# Mutations at the interface of a nanobody with a GYD domain-containing protein

The starting design was a nanobody (VHH) modelled against a GYD domain-containing protein from Actinomycetota. All structures and outcomes here come from a model's predictions rather than from an assay.

Target: MFTYVGLVRLTEEGQGKLHEAPTYLEKIGKIIEEEGGILEDVYAVMGPWDFFAIVKYPDNETAFRVLARIGMLEVVKTETFPAEKVDVFFKALV

Starting design: EVQLVESGGGVVQPGGSLRLSCVASRILVSLRNMAWYRQTPGNQRDWLATIYRGFIDLYADSVKGRFTVSRDNAKNTVYLQMNSLRPEDTALYYCRDRKDGYWGQGTLVTVSS

Backbone model:
């Protein structure tokens, strides 16, 4: 399982449906679960993004498949990054 | 080592109810996202429900409205309450720790007249 970080922002269409935001987060979480991903943590954040998530997927194909399905909801924009704990990163430098 | 032990399976009539238990050792269920799966003969394990730390509980469409996840931190146990059971709910049911991926041994549920 590989770690990814997701930044999520509501589109203008999604903001017009803000009262439905919990439903869209539920749909996104369900897509992750159905594809075999693991949703570890989700935070509401301040700034230009609305949500921050830590997710694990078995491979990039799964990650892209999830992103495509989320995109088809047409209510969020996302940026997704492969990620790793910082101690693993520093061990690789030595 | 970490162990997850499911129990509460059995034979029940359609429309009936069962409550499954998953007792954990060497991890605290209060600090984990915990999930339930089921497996029918010849198939992969299907995800059913996840109880999260700090997110809403999620359910597969096939069980939403009929099944409910919960936890009892004092007993270090996760539950699956199954209501309105159908013959297609007959399966081996597993709990899983979502952080480290530990599985239980499973408990059999049979729904038949």
């Amino acid at each position: 399982m590989f770690t990814y970080v997701g930044l999520v922002r509501l589109t203008e269409e999604g903001q017009g449906k803000l009262h439905e935001a919990p439903t869209y987060l539920e749909k996104i979480g369900k897509i992750i679960e159905e594809e075999g991903g693991i949703l570890e943590d989700v935070y509401a954040v301040m700034g230009p993004w609305d949500f921050f998530a830590i997710v694990k997927y078995p491979d990039n194909e799964t990650a892209f498949r999830v992103l495509a399905r989320i995109g088809m909801l047409e209510v969020v924009k996302t940026e997704t990054f492969p990620a790793e704990k910082v101690d693993v990163f520093f061990k690789a430098l030595v | 080592e970490v162990q997850l032990v499911e129990s509460g399976g059995g034979v029940v009539q359609p429309g009936g109810s069962l409550r499954l238990s998953c007792v954990a050792s060497r991890i605290l269920v209060s600090l984990r996202n915990m999930a339930w799966y089921r497996q029918t003969p010849g198939n992969q394990r299907d995800w059913l429900a996840t109880i999260y730390r700090g997110f809403i509980d999620l359910y597969a469409d096939s069980v939403k409205g009929r099944f409910t996840v919960s936890r009892d931190n004092a007993k270090n146990t996760v539950y699956l309450q199954m209501n309105s059971l159908r013959p297609e709910d007959t399966a081996l049911y597993y709990c899983r720790d979502r952080k480290d991926g530990y599985w239980g041994q499973g408990t059999l549920v049979t729904v038949s007249s």

Residues are numbered sequentially along each chain, without an antibody scheme. The nanobody lay across a target helix and the neighboring strands, with its CDR2 residues Y52, F55, I56 and L58 providing much of the packing. Its T50, Y52 and R98 converged on target E33. From the framework, W47 rested on the helix, while D61 and K64 formed salt bridges with target K30 and E26, respectively.

Each design was made from, and compared with, the best so far, called the incumbent. Mutated positions always belong to the binder.

## CDR2 and the surroundings of target E33

Design 1 changed T to I at position 50, I to D at 56 and R to W at 98. T50 had hydrogen-bonded to target E33, and I56 had rested against target E26. R98 had formed a salt bridge with target E33, bonded to the G37 backbone and touched I38. The combination was computed to be strongly unfavorable, with no reliable pose. Removing two partners of one glutamate while placing an acid beside another may explain this.

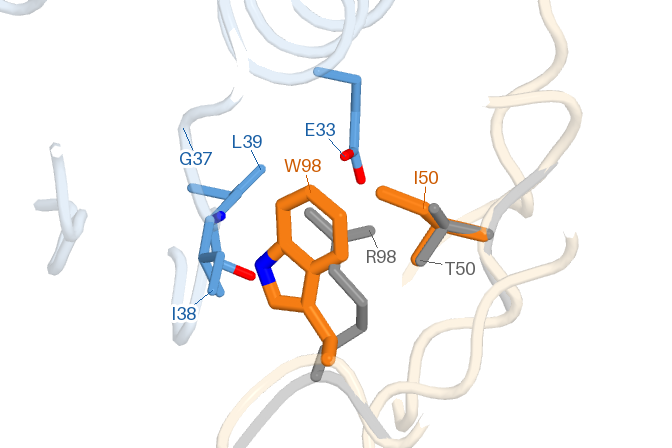
R98W and T50I overlaid on the earlier pose near target E33, G37 and I38, with old side chains gray, new ones orange and target residues blue. Each close-up shows one of several predicted models, with close polar atoms joined by dashes; the text counts only contacts that most of the models share.

Design 2 carried Y to L at position 52, F to S at 55 and L to D at 58. On the target, Y52 had bonded to E33 and touched L39, F55 had covered L25, L39 and V42, and L58 had met E26 and G29. By the model, it was far less likely to bind. Its placement was uncertain, plausibly because much of the nonpolar contact surface was gone.

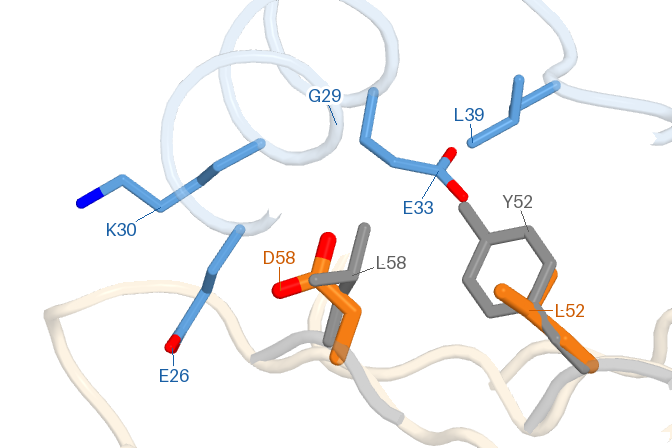
L58D and Y52L overlaid on the earlier pose near target E26, E33 and L39.

Design 3 combined N to S at position 33, T to I at 50 and G to A at 54. Binder N33 had hydrogen-bonded to the backbone of target L39 and E40, T50 had bonded to target E33, and G54 had grazed target V42. These mutations were predicted to weaken binding greatly, leaving no dependable pose. Serine may have fallen short of the strand, and isoleucine offered no hydrogen-bonding group.

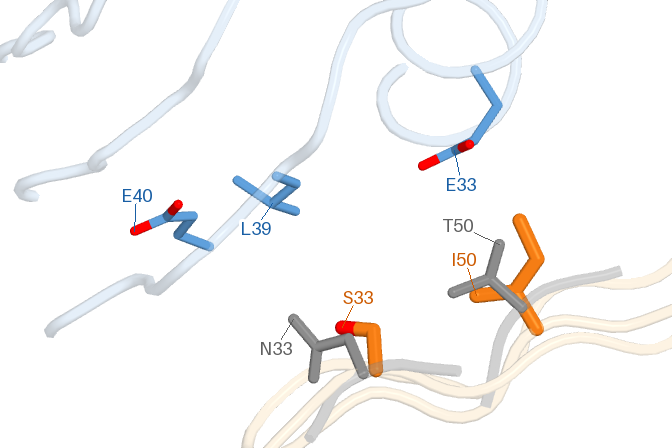
N33S and T50I near target E33, L39 and E40.

Design 4 introduced G to L at position 54, F to Y at 55 and L to F at 58. The originals had, respectively, skimmed target V42, covered its hydrophobic patch and lain against its helix. The result was computed to be very unfavorable, and the complex was poorly defined. All three side chains grew, so crowding was a possible cause.

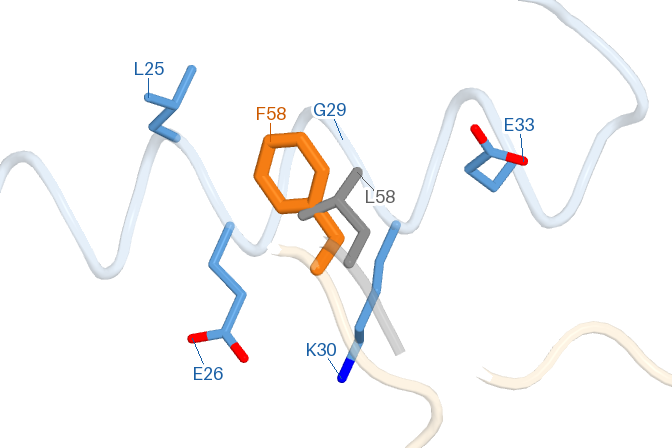
L58F near target E26, G29 and K30.

Design 5 changed T to Y at position 50, Y to A at 52 and F to K at 55, replacing two partners of target E33 and the ring over target L25, L39 and V42. Binding was predicted to weaken sharply. No convincing arrangement emerged; charged lysine probably suited the nonpolar patch poorly, and alanine could not replace tyrosine's reach.

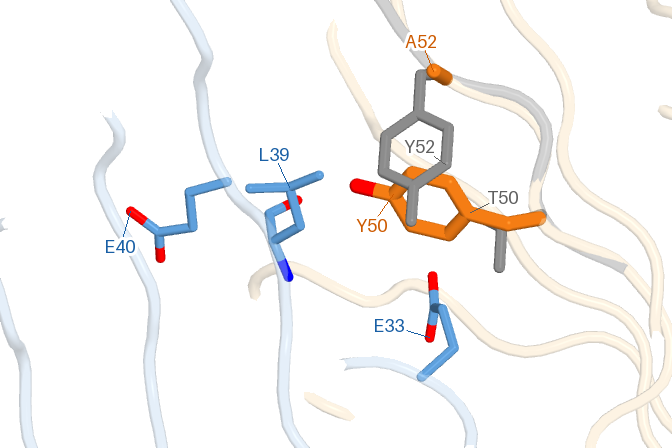
T50Y and Y52A overlaid on the earlier pose near target E33 and L39.

Design 6 carried N to Q at position 33, Y to N at 59 and R to V at 98. Binder N33 and R98 had both bonded to target backbone, R98 had also paired with target E33, and Y59 had brushed target K30. The model rated this design much less likely to bind and could not place it reliably. Disruption of those polar bonds was a plausible reason.

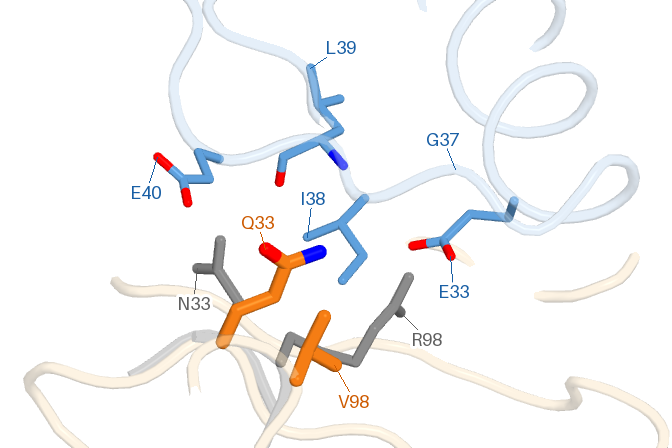
N33Q and R98V overlaid on the earlier pose near target E33, I38, L39 and E40.

Design 7 combined N to T at position 33, G to S at 54 and F to W at 55. The asparagine had bonded to the target strand, while the other two had lain at its hydrophobic patch. The set was computed to be highly unfavorable, with no trustworthy pose. The mutations broadly preserved chemical character, so shape may have mattered.

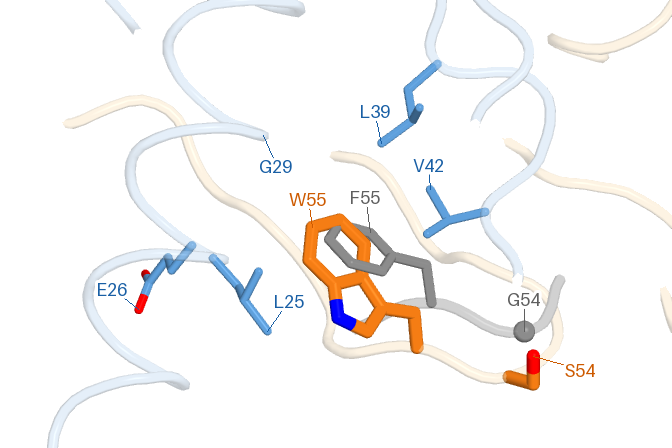
F55W and G54S near target L25, L39 and V42.

## Contacts along the target helix and strands

Design 8 introduced R to K at position 53, I to P at 56 and R to Q at 98. R53 had lacked a steady contact, I56 had touched target E26, and R98 had engaged target E33, G37 and I38. This design was more likely to bind, by the model, and became the incumbent.

K53 remained uninvolved, P56 kept the contact with target E26, and Q98 hydrogen-bonded to target E33 while touching I38. Binder W47 gained packing against target E34, as did F55 against target E26, although K64 lost its salt bridge. Proline may have stiffened CDR2 in a suitable shape, but no mutation was tested alone. The arginine's charge was evidently dispensable in this combination.

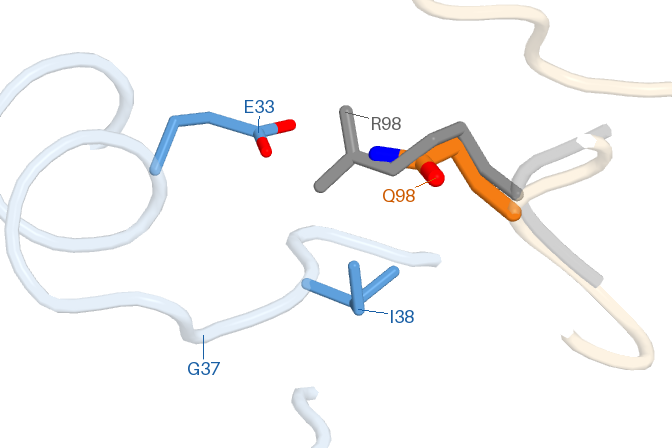
R98Q near target E33, G37 and I38.

Design 9 changed P to V at position 56, L to K at 58 and K to R at 99. P56 and L58 had lain on the target helix at E26, and K99 had shared a backbone hydrogen bond with target K56. The mutations were predicted to weaken binding severely, and the pose became uncertain. Any charge attraction between the new lysine and target E26 apparently could not offset disturbed packing.

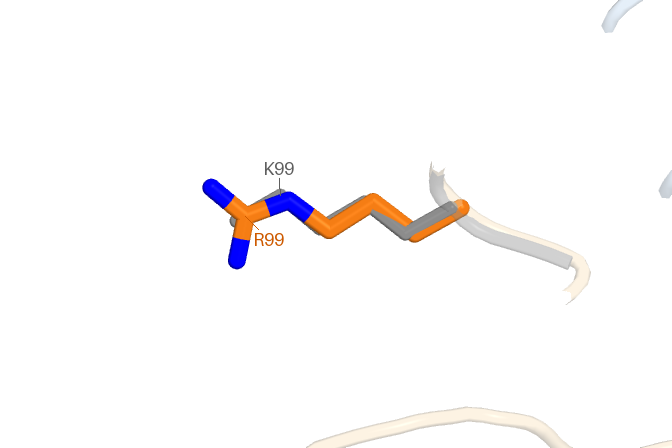
K99R overlaid on the earlier pose, with no target residue close enough to be drawn.

Design 10 carried Y to N at position 52, F to L at 55 and Y to H at 59. Y52 had engaged target E33 and L39, F55 had spanned target L25, E26, L39 and V42, and Y59 had only skirted target K30. Binding was far less likely, by the model, and no pose was well supported. The smaller side chains probably covered too little surface.

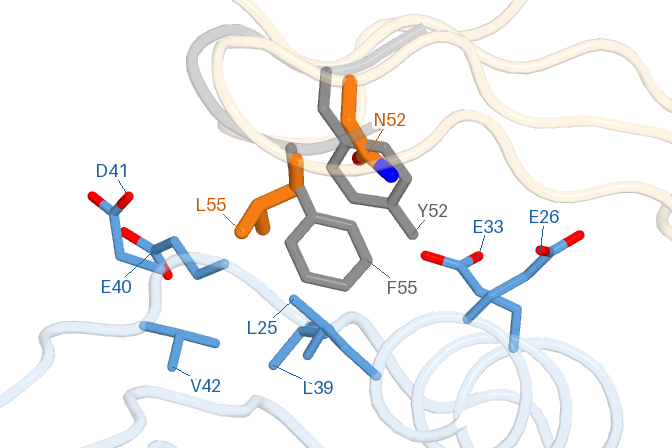
F55L and Y52N near target L25, E33, L39 and V42.

Design 11 combined Y to W at position 52, P to G at 56 and Q to I at 98, replacing two hydrogen-bond partners of target E33 and a contact with target E26. It was computed to be markedly unfavorable, without a credible pose. Tryptophan lacks the hydroxyl and isoleucine the amide, while glycine may have loosened the loop.

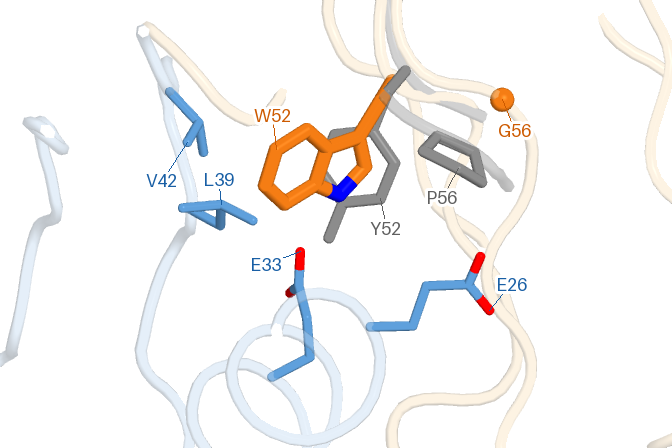
Y52W and P56G overlaid on the earlier pose near target E26, E33 and L39.

Design 12 introduced Y to L at position 52, F to H at 55 and K to D at 99. Both rings had touched target L39, and K99 had bonded with target K56. A large weakening of binding was predicted, and the nanobody could not be positioned with confidence. Leucine could not bond to target E33, and histidine was perhaps too polar for the patch.

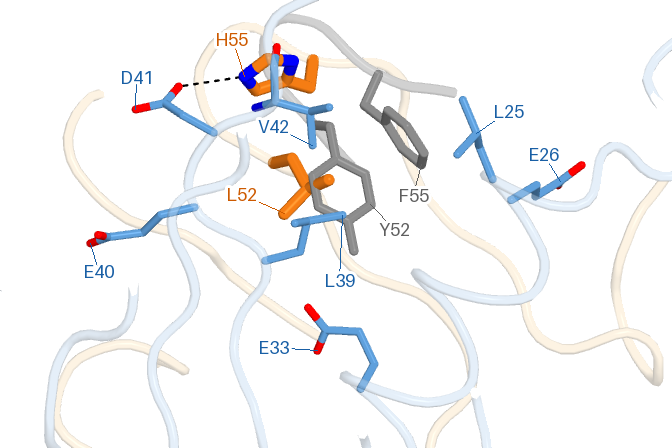
F55H and Y52L near target L25, E33, L39 and V42.

## The three CDRs and the edges of the site

Design 13 changed L to S at position 31, G to N at 54 and G to E at 101. None of these residues had held a steady target contact in the incumbent. The mutations were predicted to strengthen binding, and this design became the incumbent.

S31 still made no steady contact, and N54 only grazed target D41. E101, however, packed against target M1 and I38 and formed a salt bridge with target K56. Extending the interface with a complementary charge was the likeliest explanation, although the glutamate's effect was not isolated.

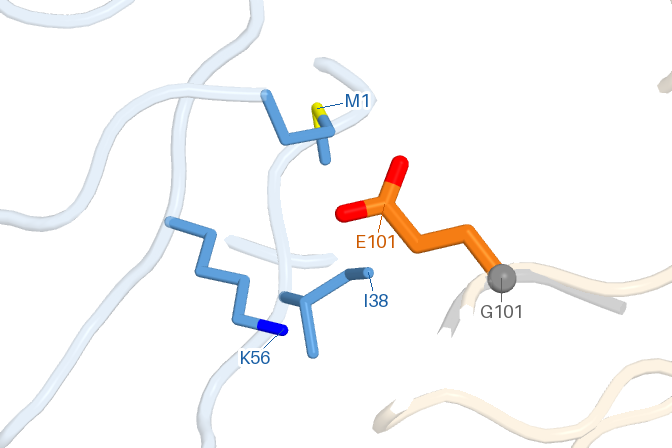
G101E near target M1, I38 and K56.

Design 14 carried T to N at position 50, L to Q at 58 and R to F at 96. T50 by now only brushed target E33, L58 lay on target E26 and G29, and R96 had slight contact with target I38. The design was computed to be very unfavorable, with an unresolved placement. Glutamine may have fitted the helix less snugly than leucine, or the other two residues may have supported the loops.

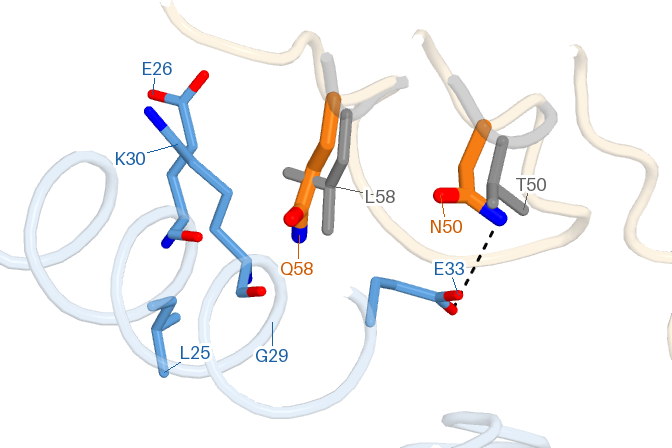
L58Q and T50N near target E26, G29 and E33.

Design 15 combined P to I at position 56, K to T at 99 and E to Y at 101. P56 had touched target E26, K99 and E101 had both engaged target K56, and E101 had also met target M1 and I38. By the model, it was less likely to bind.

I56 and Y101 preserved the packing at their positions, but both polar links to target K56 disappeared. Binder K64 regained its salt bridge with target E26, while F55 lost touch with that residue. The missing links to the lysine probably contributed, suggesting that position 101 offered more than bulk.

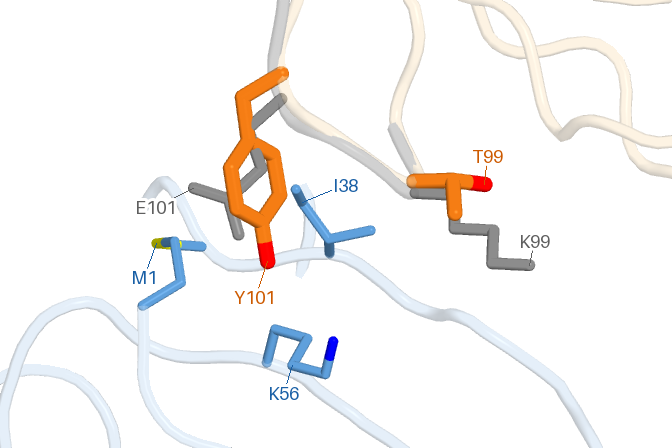
E101Y and K99T near target M1, I38 and K56.

Design 16 introduced Y to T at position 52, N to V at 54 and P to L at 56. On the target, these had respectively engaged E33 and L39, skimmed D41 and touched E26. Binding was predicted to weaken greatly.

T52 made no steady contact, V54 grazed target V42, and L56 reached target L25 and E26. Binder K53 gained a salt bridge with target D41, and K99 touched target E40, but F55 lost target L25, E26 and L39. CDR2 appeared to have traded central packing for peripheral contacts.

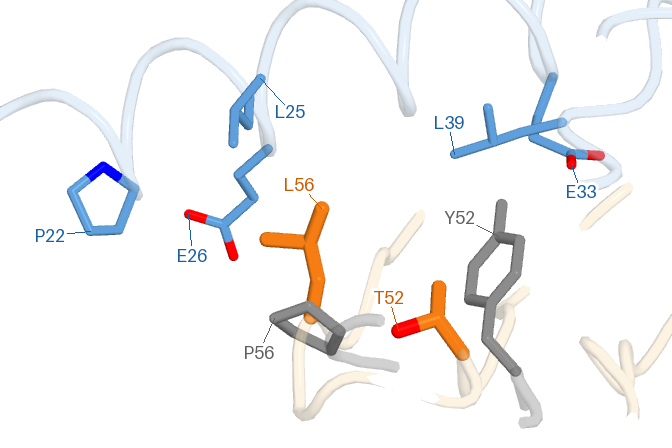
P56L and Y52T near target L25, E26, E33 and L39.

Design 17 changed Y to G at position 52, P to F at 56 and L to T at 58. Y52 had engaged target E33 and L39, while P56 and L58 had lain along the helix. This combination was computed to be strongly unfavorable.

G52 had no steady contact, and T58 retained only target G29. F56 covered target L25, E26 and L39, whereas F55 lost the first two and gained target E40. Binder K53 paired with target D41, and E101 lost target I38. The new ring seemed to displace its neighbor without compensating for the missing tyrosine.

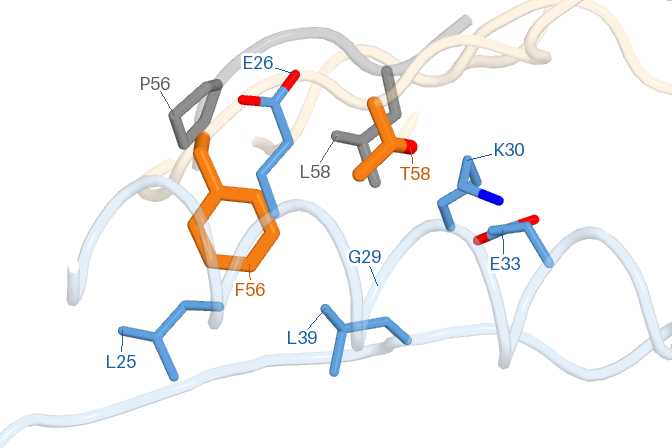
L58T and P56F near target L25, E26, G29 and L39.

## The interface as a whole

The best design was design 13: EVQLVESGGGVVQPGGSLRLSCVASRILVSSRNMAWYRQTPGNQRDWLATIYKNFPDLYADSVKGRFTVSRDNAKNTVYLQMNSLRPEDTALYYCRDQKDEYWGQGTLVTVSS

It carried the mutations of designs 8 and 13: S31, K53, N54, P56, Q98 and E101. It was far more likely to bind than the starting design, by the model, although its interface was predicted with only moderate confidence.

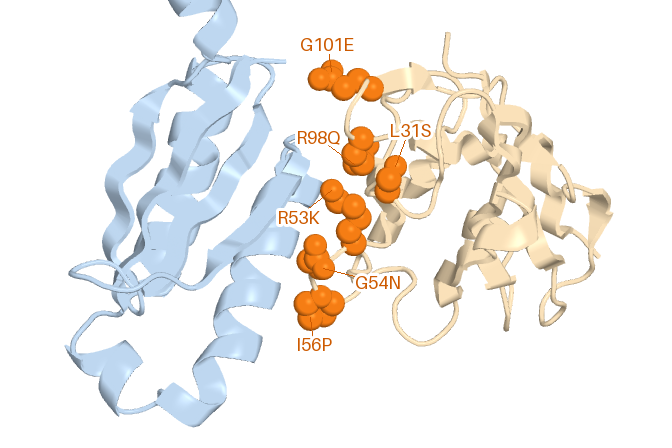
The whole complex, with the target pale blue, the binder pale orange and side chains that differ from the start as orange spheres.

The predictions favored a CDR2 core with phenylalanine at 55 over target L25, L39 and V42, tyrosine at 52 linking target E33 and L39, and proline at 56 and leucine at 58 against the helix. Around it, binder N33 bonded to the strand backbone, W47 covered the helix and D61 paired with target K30. In CDR3, they favored glutamine at 98, which in the best design retained only its packing on target I38, together with lysine at 99 and an acidic side chain at 101 to engage target K56.

Every design that replaced binder N33, T50, Y52, F55 or L58, or put a hydrophobic residue at 98, was computed to be much less favorable, although these mutations always came in groups. The predictions therefore favored keeping the size and polarity of the core, avoiding gains at its edge that cost central packing, and adding complementary contacts from previously unengaged positions.